Researcher: The starting design is a nanobody against a polymerase nucleotidyl transferase domain-containing protein from the Bacteroidota/Chlorobiota group.

Target: MTKTDVIDRIRAHEADLRQLGLRSLMLFGSMARGTATPASDVDFLYEFEENEATLEHFLELKALLETLLGCSVDLVSNRYASPHFRRSIRGQLERVL

Nanobody: QVQLQESGGGLVQAGGSLRLSCAASGSVSSGWIFGWYRQAPGKQRELVAVIFLTATNYADSVKGRFTISRDNAKNTVYLQMDSLRPEDTAVYYCNAYVLLNSGRKYWGQGTQVTVSS

Predicted structure:
């Protein structure tokens, strides 16, 4: 599955994602860099709309993405990511939503 | 509590079609994840298809031949199986869960599918 395939598949389900309260979703890591293997997790930086960051919405976001992609997904909160982490992924972010 | 009842299995010739149904009862909502699994004699149970909201995914062995779908009004999940092959012969199980509910998974009793050549 290519980066373009990942982005297109997720965008086709934007309505479901917005219903969960998702504001934005960015791809990073090996998939964004074009170095992913079939065993790679797919990494996303996410942010929910104000007052939508519940445990239920987080778990549903993870389940929806894993269902769409058929693989494990790692989710990092844009709100709580450290400055060091943000620097480490600078330049590899790809906007999905 | 959630109870799942599969139906629609049977004997079919290779190349034929079947539609399995999984009727869910109890407190089931759109937030539940449903899957179909199958187990052939002497093999481990394997995932066939999964559905959550409108998102679906399939095992490679059934892609393009099987379709999972959901009727929320009837609380029923379907597996349309086309172009059936003898290697699709198995007991098919419906599965349901929601992650927030401590990940408790519910299973049906299974329905036999037999594909003859």
């Amino acid at each position: 599955m290519t980066k373009t395939d990942v982005i297109d598949r997720i965008r086709a389900h934007e309505a479901d994602l917005r219903q969960l309260g998702l504001r934005s979703l960015m791809l990073f890591g090996s998939m964004a860099r074009g170095t992913a293997t079939p065993a790679s997790d797919v990494d996303f930086l996410y942010e929910f709309e104000e007052n939508e960051a519940t445990l239920e919405h987080f778990l549903e976001l993870k389940a929806l993405l894993e269902t769409l992609l058929g693989c494990s997904v790692d989710l990092v909160s844009n709100r709580y990511a450290s400055p060091h982490f943000r620097r480490s992924i600078r330049g590899q972010l790809e906007r999905v939503l | 509590q959630v109870q799942l009842q599969e139906s629609g299995g049977g004997l079919v010739q290779a190349g034929g079609s079947l539609r399995l149904s999984c009727a869910a009862s109890g407190s089931v909502s759109s937030g539940w994840i449903f899957g179909w699994y199958r187990q052939a004699p002497g093999k481990q149970r394997e995932l066939v298809a999964v559905i959550f909201l409108t998102a679906t995914n399939y095992a490679d062995s059934v892609k393009g031949r099987f379709t999972i779908s959901r009727d929320n009004a009837k609380n029923t999940v379907y597996l349309q199986m086309d172009s059936l092959r003898p290697e699709d012969t198995a007991v098919y199980y419906c599965n349901a869960y929601v992650l927030l509910n401590s990940g408790r998974k519910y299973w049906g009793q299974g329905t036999q599918v037999t594909v003859s050549s």

How does it sit?

Modeller: All structures here, and all verdicts on binding, are computed rather than measured. Numbering runs sequentially along each chain, without an antibody scheme.

The nanobody rests against target helices. In its CDR2 loop, Phe52 lies across the target's Glu60, Ala63, Leu64 and Thr67, Leu53 meets Asp16 and Leu64, and Ala55 nestles against Thr67 and Leu68. Binder Thr54 hydrogen-bonds to Asp16, and binder Asn57 to the backbone of Thr67. From CDR3, Leu99 touches target Leu59, while Leu100 reaches target Leu55 and Glu56.

Researcher: What happens if the binder takes Leu53 to Trp and Ala55 to Val?

Modeller: That candidate is predicted to bind worse than the start. Both CDR2 side chains grow where they already touch the target, so crowding is plausible, but there is no reliable pose to confirm it.

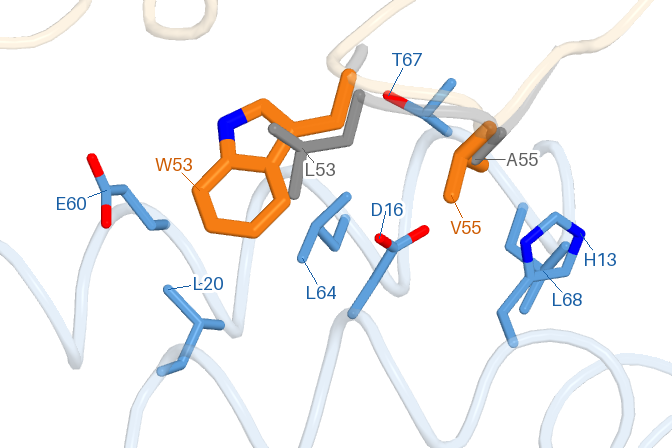
Leu53 to Trp and Ala55 to Val, with old side chains gray, new ones orange, and target residues including Asp16, Leu64 and Leu68 blue. Dashes in these pictures mark polar contacts in a single prediction; the text goes by what most predictions agree on, which may be fewer bonds.

Researcher: And Phe52 to Leu with Leu99 to Tyr?

Modeller: The pair is predicted to be deleterious. It removes the ring lying across the target helix and adds a bulkier group beside target Leu59. The new arrangement is uncertain, and either swap could be responsible.

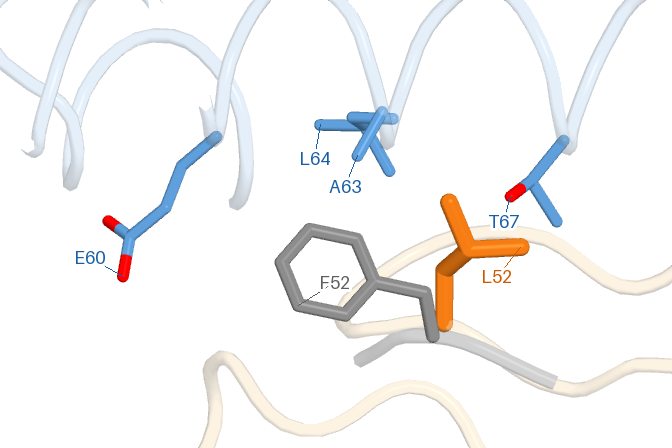
Phe52 to Leu, overlaid on the earlier pose near target Ala63 and Leu64.

Researcher: What about Phe52 to Met alone?

Modeller: It is predicted to bind worse. Methionine is hydrophobic but flexible, so the ring's flat, rigid shape probably matters, although the new contacts cannot be established.

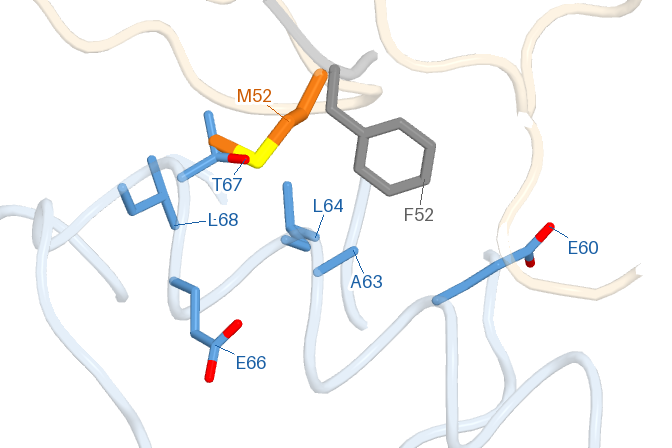
Phe52 to Met, overlaid on the earlier pose near target Leu64 and Thr67.

Researcher: How does Leu100 to Ile fare in CDR3?

Modeller: That swap is predicted to be neutral. The side chain trades target Leu55 and Glu56 for Leu59, apparently an even exchange, and binder Thr54 gains packing against Asp16. The starting design remains the current lead.

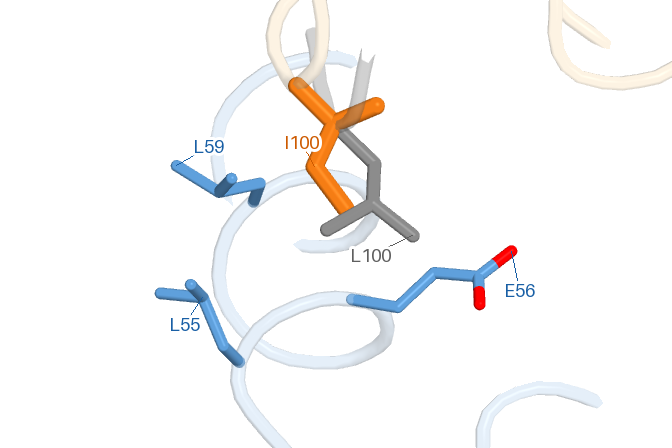
Leu100 to Ile beside target Leu55, Glu56 and Leu59.

Researcher: Ala55 to Arg together with Leu100 to Val?

Modeller: Together they are predicted to be damaging. A long, charged arginine may fit poorly where a methyl group meets target Thr67 and Leu68, while valine shortens CDR3's reach. With no dependable pose, both explanations stay tentative.

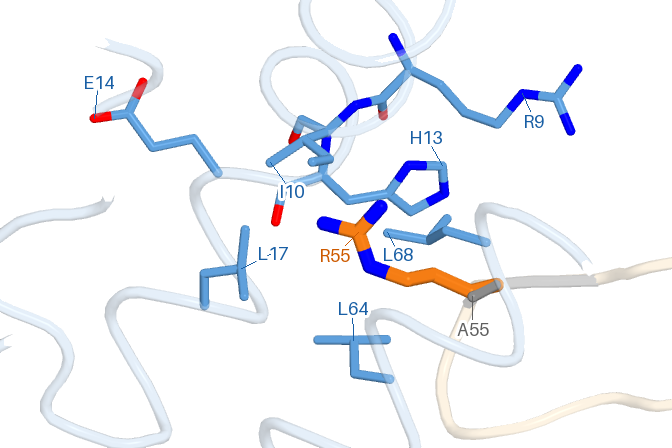
Ala55 to Arg, overlaid on the earlier pose near target His13, Leu64 and Leu68.

Researcher: What does Ala55 to Asn do by itself?

Modeller: This candidate is predicted to bind worse. Its placement is unresolved, but a larger, polar amide would probably struggle to satisfy its hydrogen bonds beside target Leu68.

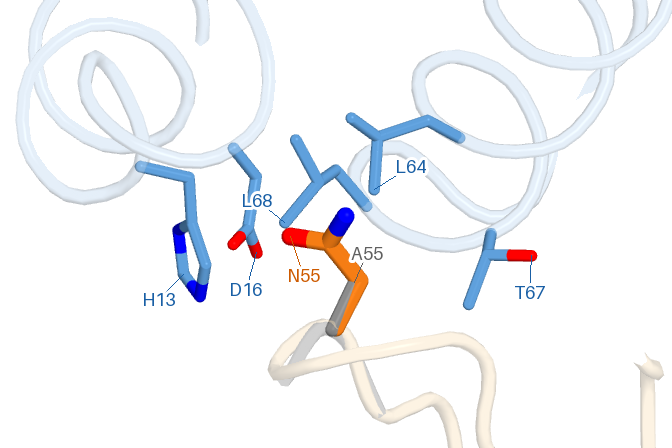
Ala55 to Asn, overlaid on the earlier pose near target Thr67 and Leu68.

Researcher: And Ala55 to Leu?

Modeller: Leucine is predicted to be strongly deleterious, and no trustworthy pose emerges. Its chemistry should suit target Leu68, so the likelier problem is too little room.

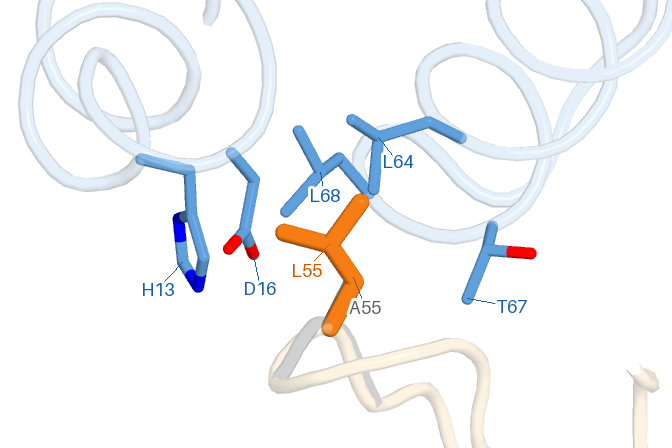
Ala55 to Leu, overlaid on the earlier pose near target Leu64, Thr67 and Leu68.

Researcher: What about Phe52 to Ile with Leu99 to Arg?

Modeller: The combination is predicted to bind worse. It gives up the broad aromatic contact and puts a charge where leucine meets target Leu59. Either could hurt, and the resulting contacts are uncertain.

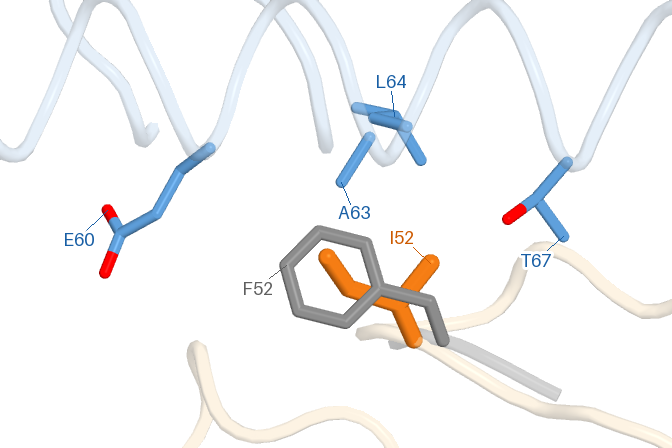
Phe52 to Ile beside target Glu60, Ala63, Leu64 and Thr67.

Researcher: How about Gly31 to Ser in CDR1?

Modeller: It is predicted to be beneficial, and this candidate becomes the current lead. Glycine only grazes target Glu60, whereas serine brushes both Glu56 and Glu60. Binder Thr54 also gains packing against Asp16, and binder Leu99 against Glu60. Serine's own contact is light, so it may help partly by making the loop less flexible.

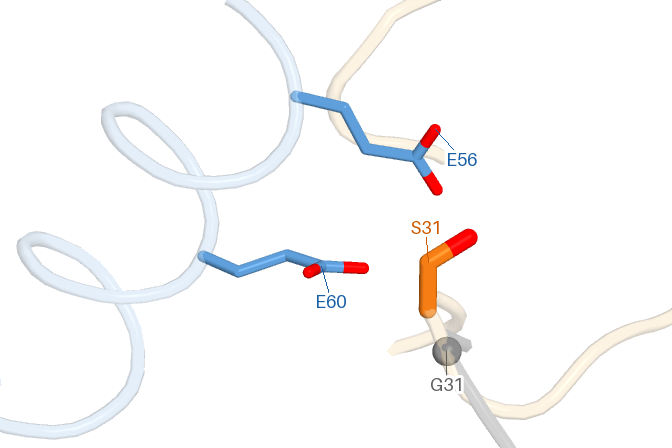
Gly31 to Ser beside target Glu56 and Glu60.

Researcher: With Ser31 kept, what does Thr56 to Trp do?

Modeller: That CDR2 swap is predicted to be damaging. Binder Thr56 hydrogen-bonds through its backbone to target Arg9. Tryptophan offers the same backbone atoms, but its bulk might displace the loop; the pose is too uncertain to tell.

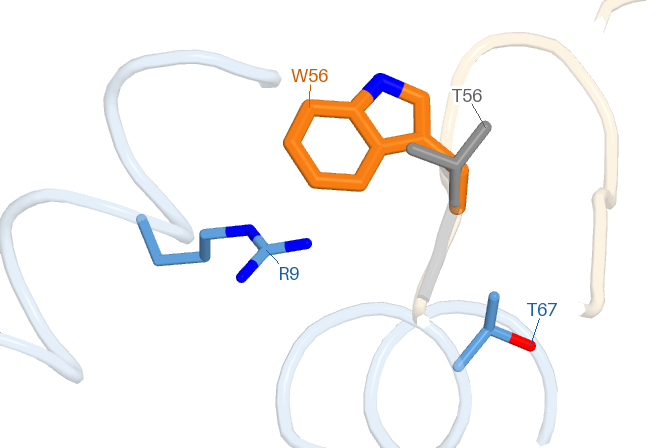
Thr56 to Trp beside target Arg9 and Thr67.

Researcher: Ser31 to Ala plus Phe52 to Pro?

Modeller: This candidate is predicted to bind far worse and has no clear placement. Alanine removes the hydroxyl near the target's glutamates. Proline removes the aromatic surface against Glu60, Ala63 and Leu64, and may distort the CDR2 backbone. Their effects cannot be separated.

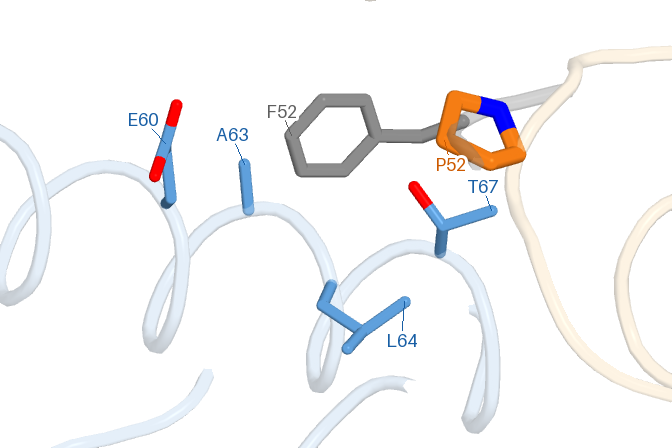
Phe52 to Pro, overlaid on the earlier pose near target Glu60, Ala63 and Leu64.

Researcher: And Leu99 to Val?

Modeller: Valine is predicted to be highly advantageous, and it joins Ser31 in the current lead. Leucine here touches target Leu59, Glu60 and Ala63. Valine keeps Leu59 and Glu60, while binder Leu100 loses its contact with Leu59. The contacts alone do not explain so large a gain, though a compact, beta-branched residue may let CDR3 settle with less strain.

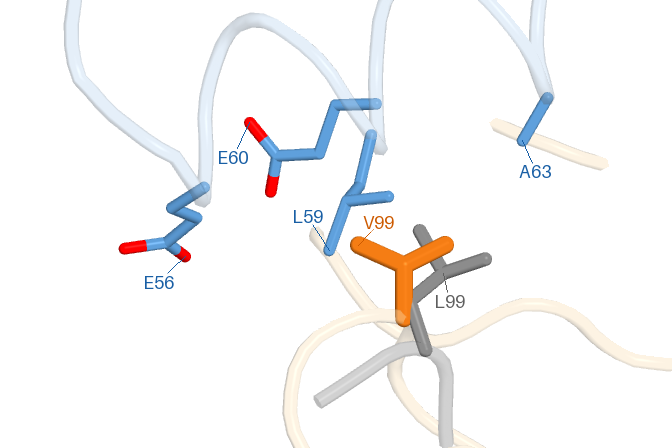
Leu99 to Val beside target Leu59, Glu60 and Ala63.

Researcher: What about Leu53 to Ile with Lys105 to Arg?

Modeller: The pair is predicted to be deleterious, so neither swap is kept. In the current lead Leu53 rests against target Asp16, and isoleucine adds Leu64. Binder position 105, in CDR3, makes no lasting target contact with either side chain. These contacts leave the decline unexplained.

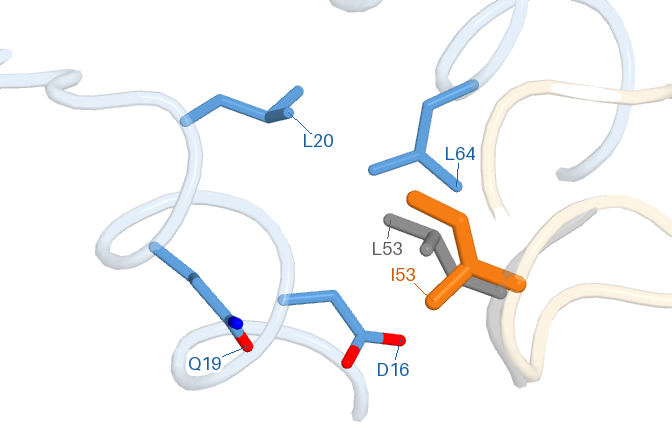
Leu53 to Ile beside target Asp16, Leu20 and Leu64.

Researcher: Phe52 to Lys with Ala55 to Glu?

Modeller: They are predicted to be severely damaging, with no credible pose. Both put charges where nonpolar side chains cover the target around Leu64 and Leu68, and stripping water from those charges is probably costly.

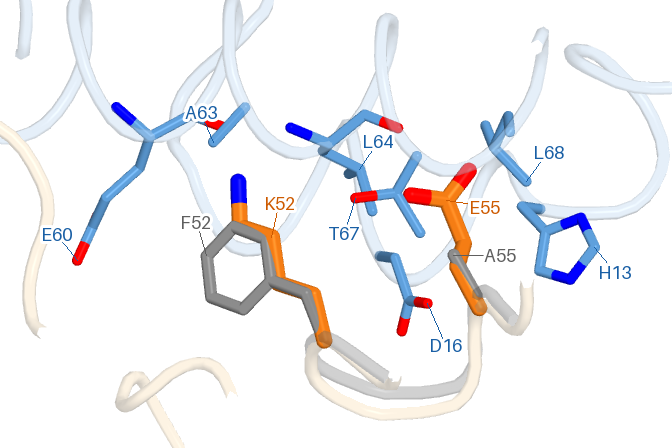
Phe52 to Lys and Ala55 to Glu, overlaid on the earlier pose near target Leu64, Thr67 and Leu68.

Researcher: What about Leu53 to Ile with Val98 to Ser?

Modeller: This candidate is predicted to bind better, and both swaps enter the current lead. Ile53 again adds target Leu64 to its Asp16 contact, while CDR3 position 98 has no steady partner on the target before or after. Binder Ser31 now hydrogen-bonds to Glu56 and Glu60, and Phe52 regains Thr67. In exchange, binder Thr54 loses its backbone hydrogen bond to Asp16, and Leu100 leaves target Leu55.

Since Ile53 also appears in the unfavorable pairing with Arg105, its accompanying swap seems to matter. Ser98 may adjust the loops indirectly, but neither swap can take sole credit.

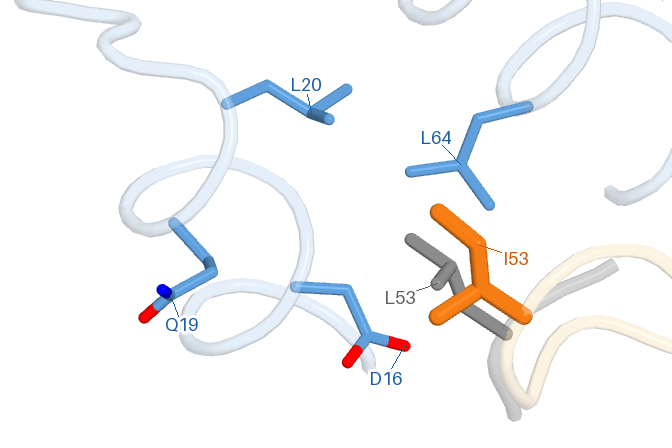
Leu53 to Ile beside target Asp16, Gln19, Leu20 and Leu64.

Researcher: How does Ala55 to Ser fare?

Modeller: Serine is predicted to be strongly deleterious. It adds only a hydroxyl to the methyl group facing target Thr67 and Leu68, yet the pose becomes unreliable. Taken with asparagine and leucine, this suggests that the site needs something both tiny and nonpolar.

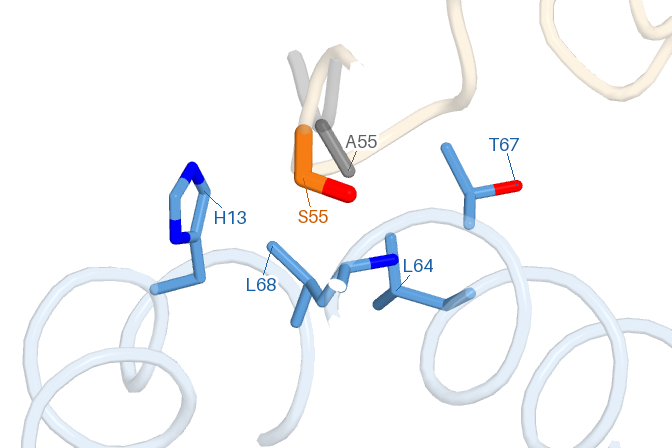
Ala55 to Ser, overlaid on the earlier pose near target Thr67 and Leu68.

Researcher: And Phe52 to Tyr?

Modeller: That candidate is predicted to bind worse. The ring keeps target Ala63, Leu64 and Thr67 but loses Glu60. Binder Ser31 loses its hydrogen bond to Glu56, and Ile53 its contact with Leu64. In CDR3, Val99 shifts from target Leu59 to Ala63 as Leu100 picks up Leu59. The extra hydroxyl seems to nudge the interface into a poorer fit.

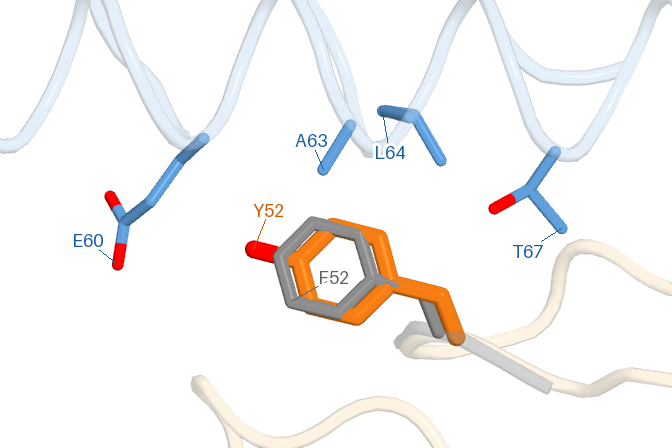
Phe52 to Tyr beside target Glu60, Ala63, Leu64 and Thr67.

Researcher: Which design comes out best overall?

Modeller: The one carrying Gly31 to Ser, Leu53 to Ile, Val98 to Ser and Leu99 to Val. It is predicted to bind far better than the start, with a confidently modelled interface.

Its sequence: QVQLQESGGGLVQAGGSLRLSCAASGSVSSSWIFGWYRQAPGKQRELVAVIFITATNYADSVKGRFTISRDNAKNTVYLQMDSLRPEDTAVYYCNAYSVLNSGRKYWGQGTQVTVSS

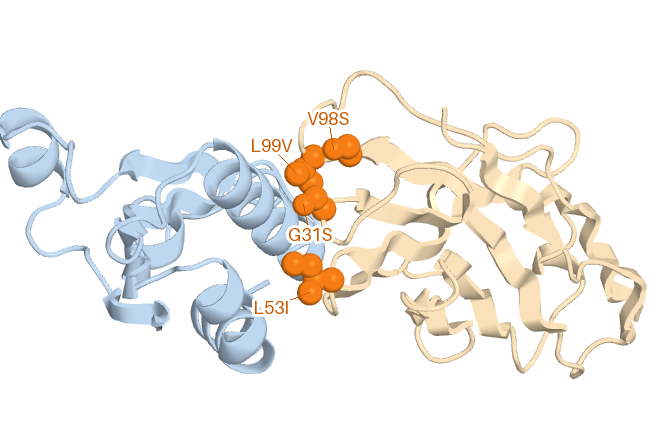
The whole final complex, with the target pale blue, the binder pale orange and side chains differing from the start as orange spheres.

Researcher: So what does this target want from a binder?

Modeller: The predictions favor a close nonpolar fit from CDR2, with Phe52 spanning target Glu60, Ala63, Leu64 and Thr67, and little Ala55 against Thr67 and Leu68. Small polar binder residues supply the surrounding hydrogen bonds: Ser31 to Glu56 and Glu60, Thr54 to Asp16, and Asn57 to the backbone of Thr67 and Leu68. Those last two binder positions are never varied here.

In CDR3, the predictions favor compact, hydrophobic Val99 against target Leu59, while position 100 tolerates leucine or isoleucine in the starting design. Binder Ile53, touching Asp16 and Leu64, is supported only together with Ser98.

They argue against replacing Phe52, even with tyrosine or methionine, against adding bulk or polarity at binder position 55, and against tryptophan at binder position 56. Large or charged residues at 99 also look unpromising, though that evidence comes only from candidates that lose Phe52 too.